# Reading the interface of a minibinder for a DUF4313 protein

The starting design was a helical minibinder of 83 residues, modelled with its second and third helices against a DUF4313 domain-containing protein from Bacillota.

Target sequence: MTFEIKDYFETPIILEPRVELYTVYDFMGKELPGLAIVLDMPIQGADEKEQFAILTKSFGEFLGLKNSAYVDINNCPFAPQLLNRGFAKDTGLYKESGFCSYPLWTFDETVLKETGGEKYERYARAYDEYMEL

Starting binder sequence: NRMIAEGRAEFIRLVRERFAKYGISPERTERLAAQAEEITELRDAKAAEILFLFLFGDNVPEEFKREMEELFRDLKEVIAANS

Here is the predicted structure of the unmutated complex.
Amino acid sequence: MTFEIKDYFETPIILEPRVELYTVYDFMGKELPGLAIVLDMPIQGADEKEQFAILTKSFGEFLGLKNSAYVDINNCPFAPQLLNRGFAKDTGLYKESGFCSYPLWTFDETVLKETGGEKYERYARAYDEYMEL
Amino acid sequence: NRMIAEGRAEFIRLVRERFAKYGISPERTERLAAQAEEITELRDAKAAEILFLFLFGDNVPEEFKREMEELFRDLKEVIAANS
């Protein structure tokens, strides 16, 4: 799945999301995978991709909402262009840290499965097992 | 389920009261109340508890954390009894 966004100079850029995993912790120090979203830029005429940005930011905290992550809007000012396009929705919740505000987004499960493969399956399994009690 | 909906409404009323007591802004309170309106099963309540406690983290008194844990315990009991 790919998205077109406009950069600061209004130049179109094609982005492809990729799932990675943070290490995060619950209140008791239990280690869990956390959802990370990286945005790659496909190189025209090649099989390679160039990392464009890391969309998400982790504070080392296990997030209670599945398929969710804080967005690094300060380093990704283009991020709002990704909302409500079948990729992500803004929950309305946010975390404040270091004079910055980090919105909490929920990402589409179908897109996460499609692009995340085994990394998403590890995240989803760990989340589901944890929430079973 | 009517009993769960009533328990959730009481939970949200108490959350608003506790947030006001500890100086949490009305804007933030209503965003969290909106999330709480979606609680229907135990996993929703567990998810919301994790979110509420981490969002306020080390910036709140231990008494606030204890009070919130009590409110979530009561809500979970209502959900468990009616699920």

Helix 2 of the binder lay along target residues G92 to Y94, with hydrogen bonds from its E27, R28 and R31. On helix 3, R43 and K46 reached the target helix bearing D128, Y130 and M131. Binder A47, I50 and L51 covered the target loop from F62 to L65, while F54 and L55 sat beside target K95.

All structures and changes in binding described here came from computation, not from measurement. Each step made one swap in the parent sequence, meaning the best binder design up to that point.

## Step 1: F54M

Binder F54, on helix 3, rested against target D26, F27 and E61, and its backbone hydrogen-bonded to K95. With methionine there, the design was predicted to bind worse. The variant could not be placed reliably on the target, so no contacts were available to explain the result.

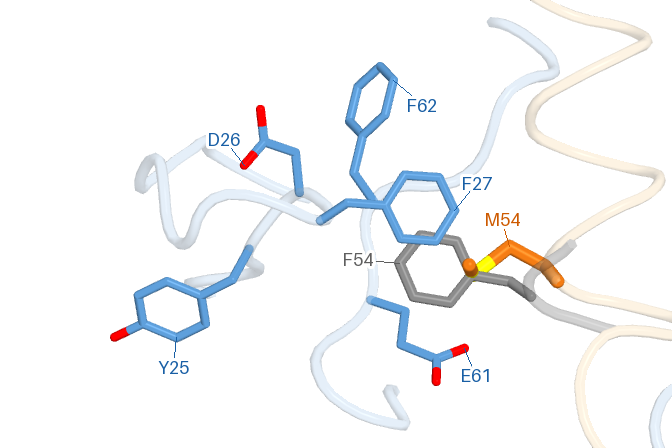
F54M, with the old side chain in gray, the new one in orange, and target residues including D26, F27 and E61 in blue. Each close-up shows one of several predicted models, with close polar atoms joined by dashes; the text counts only contacts that most of the models share.

## Step 2: F54N

The same phenylalanine, with its ring against target D26, F27 and E61, was changed to asparagine. This variant outperformed the start in silico and became the parent sequence. N54 kept the E61 and K95 contacts and added a hydrogen bond to the backbone of target F62, suggesting that a small amide suited the loop's exposed peptide groups. Elsewhere, binder R28 gained a salt bridge with target E96, and binder A47 met target M131.

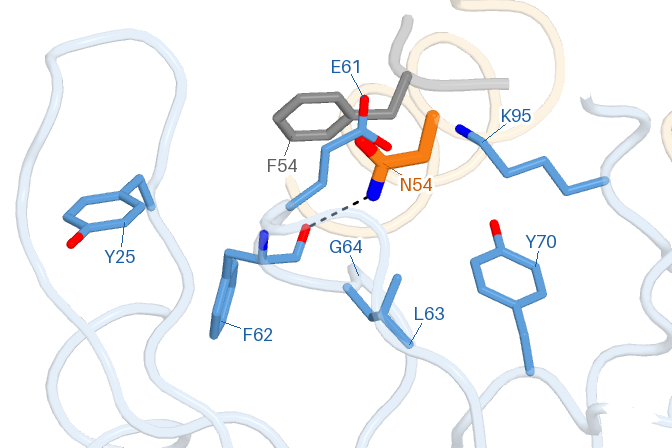
F54N beside target E61, F62, L63, G64 and K95.

## Step 3: I50R

Arginine replaced I50, which lay on target F62 and G64 from the middle of helix 3. Predicted affinity was far lower, and isoleucine stayed. No dependable pose emerged, though a long, charged side chain would plausibly be hard to bury against this loop.

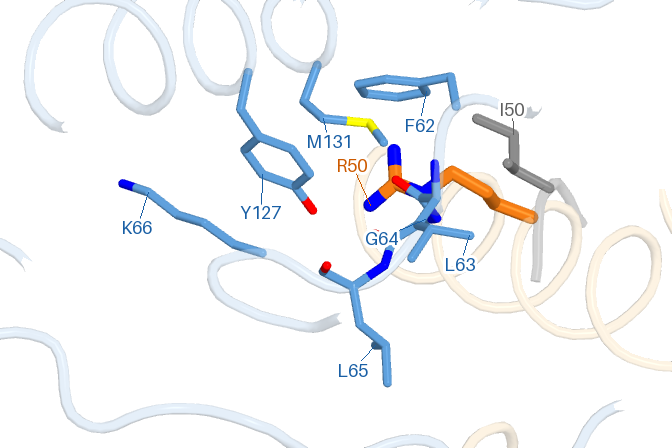
I50R laid onto the parent's pose, near target F62, G64, K66 and M131.

## Step 4: L55V

In the parent sequence, L55 of helix 3 leaned on target Y70 and K95. Shortening it to valine gave higher predicted affinity, and the swap was carried forward. V55 only grazed target Y70, L93, Y94 and K95, and binder R28 lost its salt bridge. The contacts did not explain the gain, although a smaller side chain may have let the helix settle more comfortably.

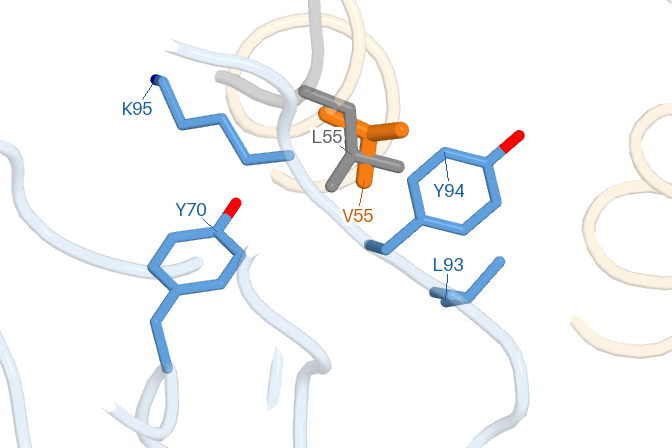
L55V among target Y70, L93, Y94 and K95.

## Step 5: N54H

Binder N54, now touching target L63 and hydrogen-bonded to the backbone of F62 and G64, was swapped for histidine. The variant underperformed in silico by a wide margin. H54 bonded to target E61 and gave up both of those backbone bonds. Its ring probably could not reproduce the geometry of the compact amide.

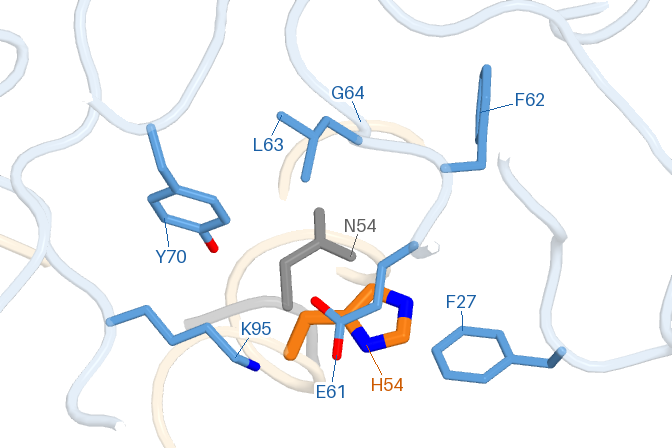
N54H with the target loop from E61 to G64.

## Step 6: R43W

Early in helix 3, R43 formed salt bridges with target D128 and E132 and lay against M131. A tryptophan there was predicted to bind far worse. W43 merely brushed M131, and the likely cost was the loss of a positive charge facing two acidic side chains.

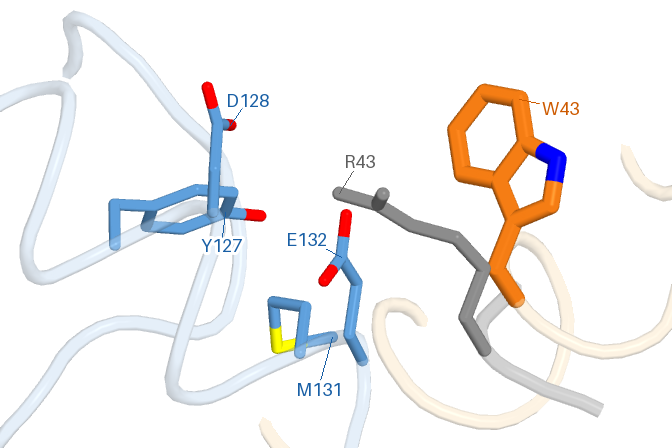
R43W facing target D128, M131 and E132.

## Step 7: D58E

Glutamate took the place of D58, the helix 3 residue that formed a salt bridge with target K95. Predicted affinity fell steeply, so aspartate was retained. E58 made no lasting contact with the target. Since the charge was unchanged, the pairing seemed to depend on side-chain length.

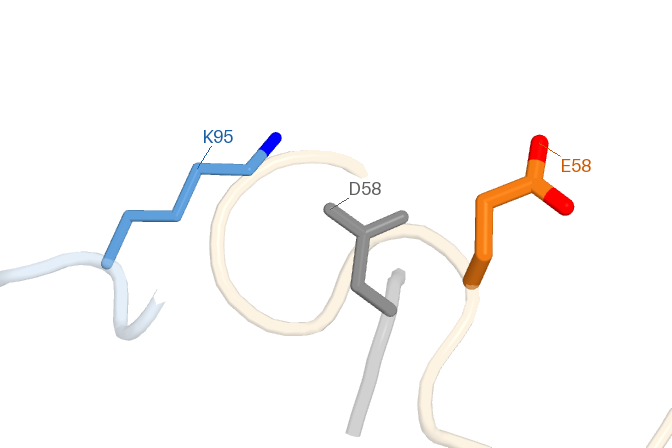
D58E next to target K95.

## Step 8: V55A

Binder V55, in light contact with target Y70, L93, Y94 and K95, was trimmed to alanine. The design was predicted to bind much worse. A55 kept only faint contacts, no longer including L93, and binder R43 and I50 both came off target M131. Taken with the leucine result, this suggested a preference for intermediate size.

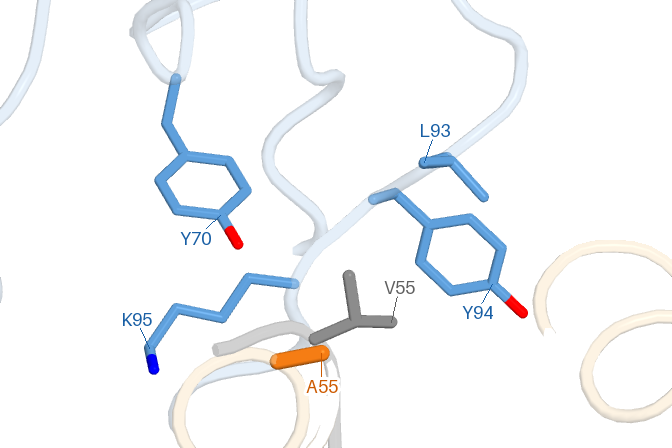
V55A with target Y70, L93, Y94 and K95.

## Step 9: N59E

Late in helix 3, N59 hydrogen-bonded to the backbone of target E96. The glutamate variant outperformed the parent sequence in silico and replaced it. E59 only skimmed E96, while binder R31 took over from L32 in touching target L93. These contacts offered no clear reason for the improvement.

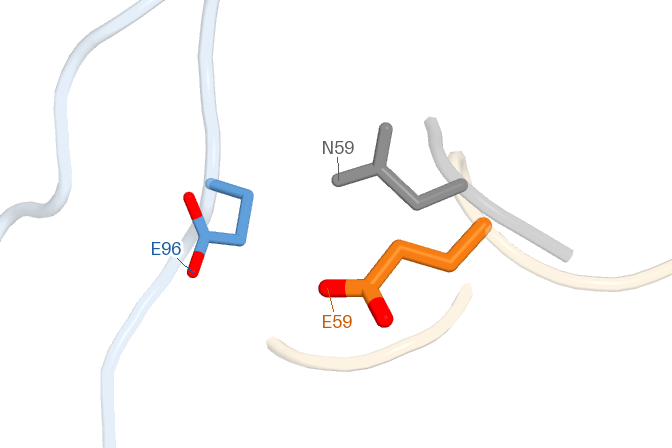
N59E beside target E96.

## Step 10: R31N

On helix 2, R31 lay across target G92 and L93. Swapping it for asparagine left predicted affinity about the same, and the swap was not kept. N31 held both contacts and added a hydrogen bond to the G92 backbone. Such a bond may only repay the cost of taking polar groups out of water.

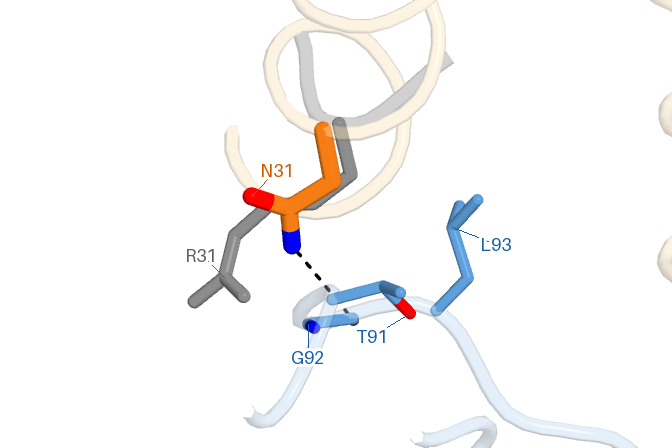
R31N over target T91, G92 and L93.

## Step 11: D58P

Binder D58, still paired with target K95, was changed to proline. This design underperformed heavily in silico. P58 made only glancing contact with target E61, the salt bridge disappeared, and binder R28 lost a hydrogen bond to target Y94. As with glutamate, losing the K95 pairing was a likely cause, and proline may also have distorted the helix.

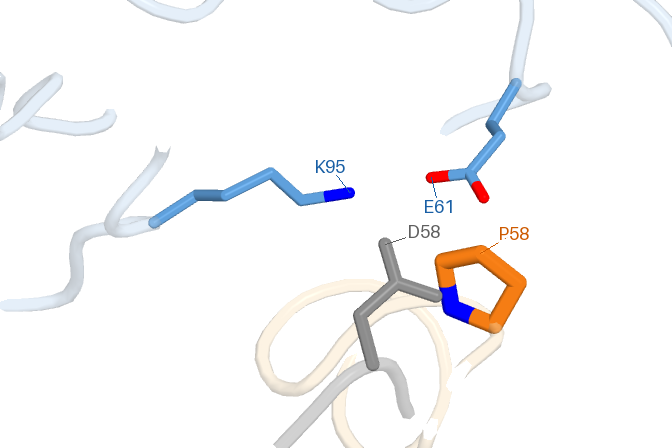
D58P with target E61 and K95.

## Step 12: R31A

Binder R31, resting on target G92 and L93, was cut back to alanine. The variant was predicted to bind better and became the parent sequence. A31 preserved both contacts, and binder F56 now reached target L93. A methyl group apparently sufficed here, perhaps avoiding the cost of partly burying a polar arginine or asparagine.

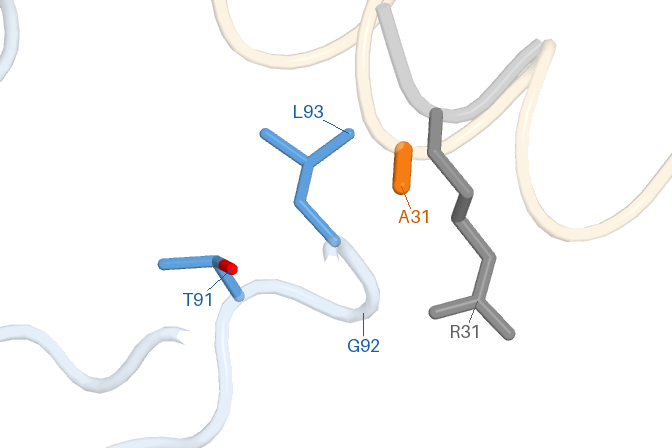
R31A against target T91, G92 and L93.

## Step 13: F56Y

Tyrosine added a hydroxyl to F56, the helix 3 ring that touched target L93. Predicted affinity was lower, and phenylalanine stayed. Y56 still met L93, but binder R28 lost a hydrogen bond to target Y94, and binder L51 left target L65. The hydroxyl may have nudged the surrounding interface out of place.

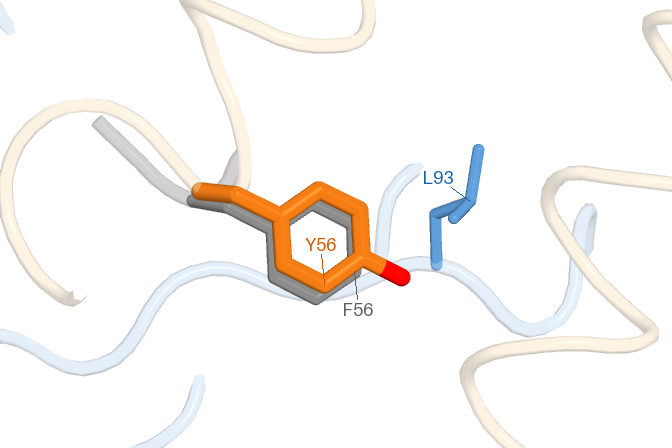
F56Y beside target L93.

## Step 14: K46L

K46 of helix 3 lay along target Y130 and M131 and hydrogen-bonded to the Y130 backbone. With leucine in its place, the design was predicted to bind far worse. L46 retained only M131, and binder N54 lost its bond to target G64. Lysine probably suited the site by combining a nonpolar stem with a hydrogen-bonding tip.

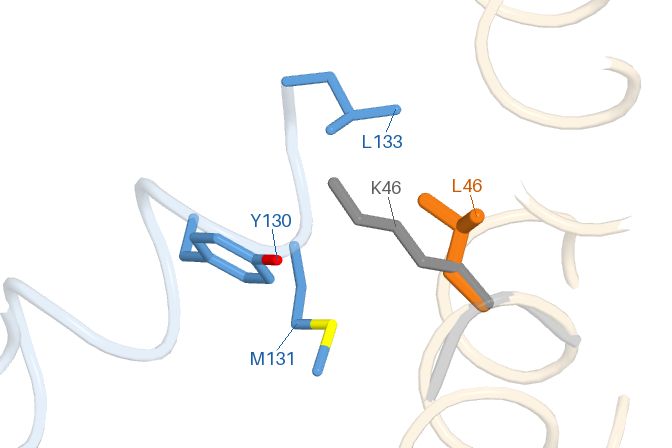
K46L near target Y130, M131 and L133.

## Step 15: A47H

Histidine replaced A47, which sat against target M131 from helix 3. The result was a much lower predicted affinity. H47 still touched M131, but binder R43 lost its salt bridge to target D128, and binder K46 no longer lay against target Y130. The larger side chain probably crowded its neighbours.

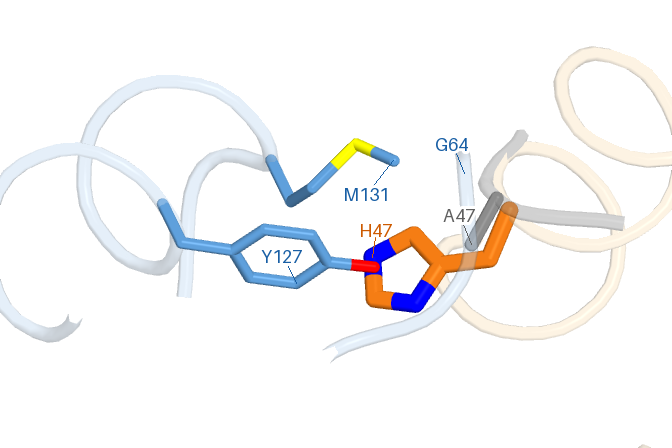
A47H among target G64, Y127 and M131.

## Step 16: L51F

L51 of helix 3 spanned target L65 and L93. Enlarged to phenylalanine, it gave a design that greatly underperformed the parent sequence in silico. F51 kept L93 but traded L65 for target L104, and binder Q35 also lost L65. The rigid ring seemed a poorer shape for this nonpolar patch.

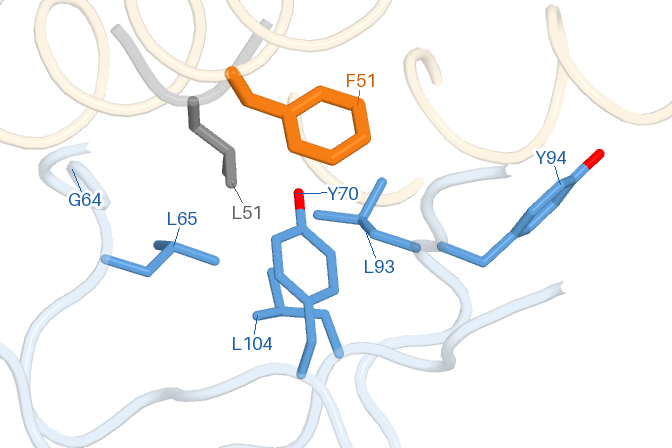
L51F with target L65, Y70, L93 and L104.

## Step 17: R28M

On helix 2, R28 lay against target Y94 and hydrogen-bonded to both its backbone and its side chain. Methionine there was predicted to bind much worse, so arginine remained. M28 touched target L93 and Y94 without those bonds, and the salt bridge from binder D58 to target K95 was lost. Nonpolar contact alone apparently could not replace arginine's hydrogen bonds.

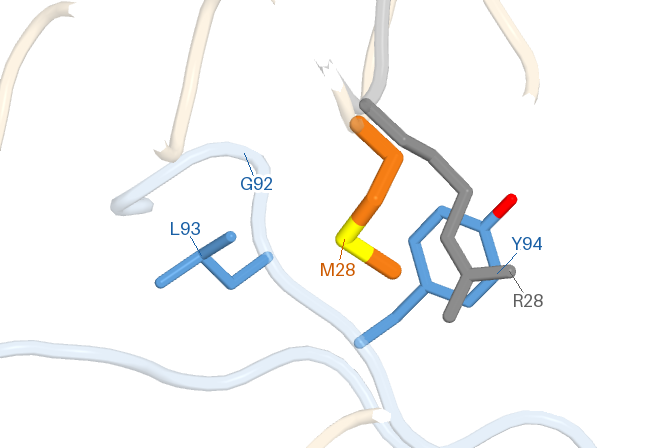
R28M along target G92, L93 and Y94.

## The resulting design

The best design was the one from step 12, carrying R31A, F54N, L55V and N59E. It was predicted to bind far better than the start, and its interface was modelled with confidence.

Final binder sequence: NRMIAEGRAEFIRLVRERFAKYGISPERTEALAAQAEEITELRDAKAAEILFLNVFGDEVPEEFKREMEELFRDLKEVIAANS

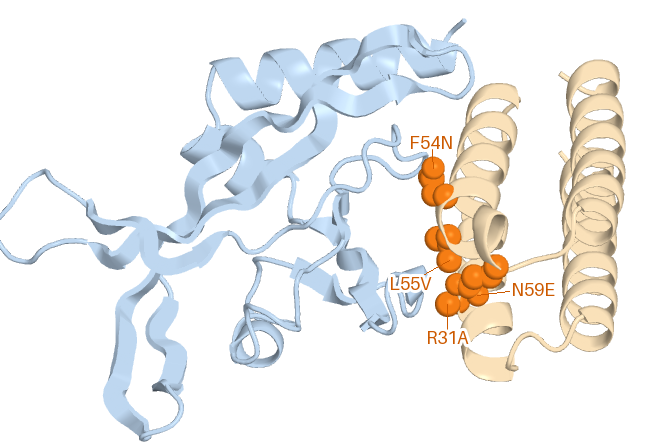
The whole final complex, with the target in pale blue, the binder in pale orange, and side chains that differ from the start as orange spheres.

## What this target wants from a binder

The predictions favored well-placed polar side chains around a compact nonpolar centre. Binder R43 paired with target D128 and E132, and binder D58 with target K95. Three more binder residues hydrogen-bonded to the target's backbone: R28 at Y94, K46 at Y130, and the small amide of N54 at F62 and G64.

Against target G64, L65, L93 and M131, the models preferred nonpolar side chains of particular sizes: alanine at binder positions 31 and 47, isoleucine at 50, leucine at 51, valine at 55 and phenylalanine at 56. Glutamate was favored over asparagine at 59, for reasons the contacts left unclear.

The predictions argued against hydrophobic replacements at binder positions 28, 43 and 46, rings at 47, 51 and 54, methionine at 54, arginine at 50 and proline at 58. Even conservative swaps called for care, since an extra methylene at 58, an added hydroxyl at 56 and a trim to alanine at 55 each lowered predicted affinity.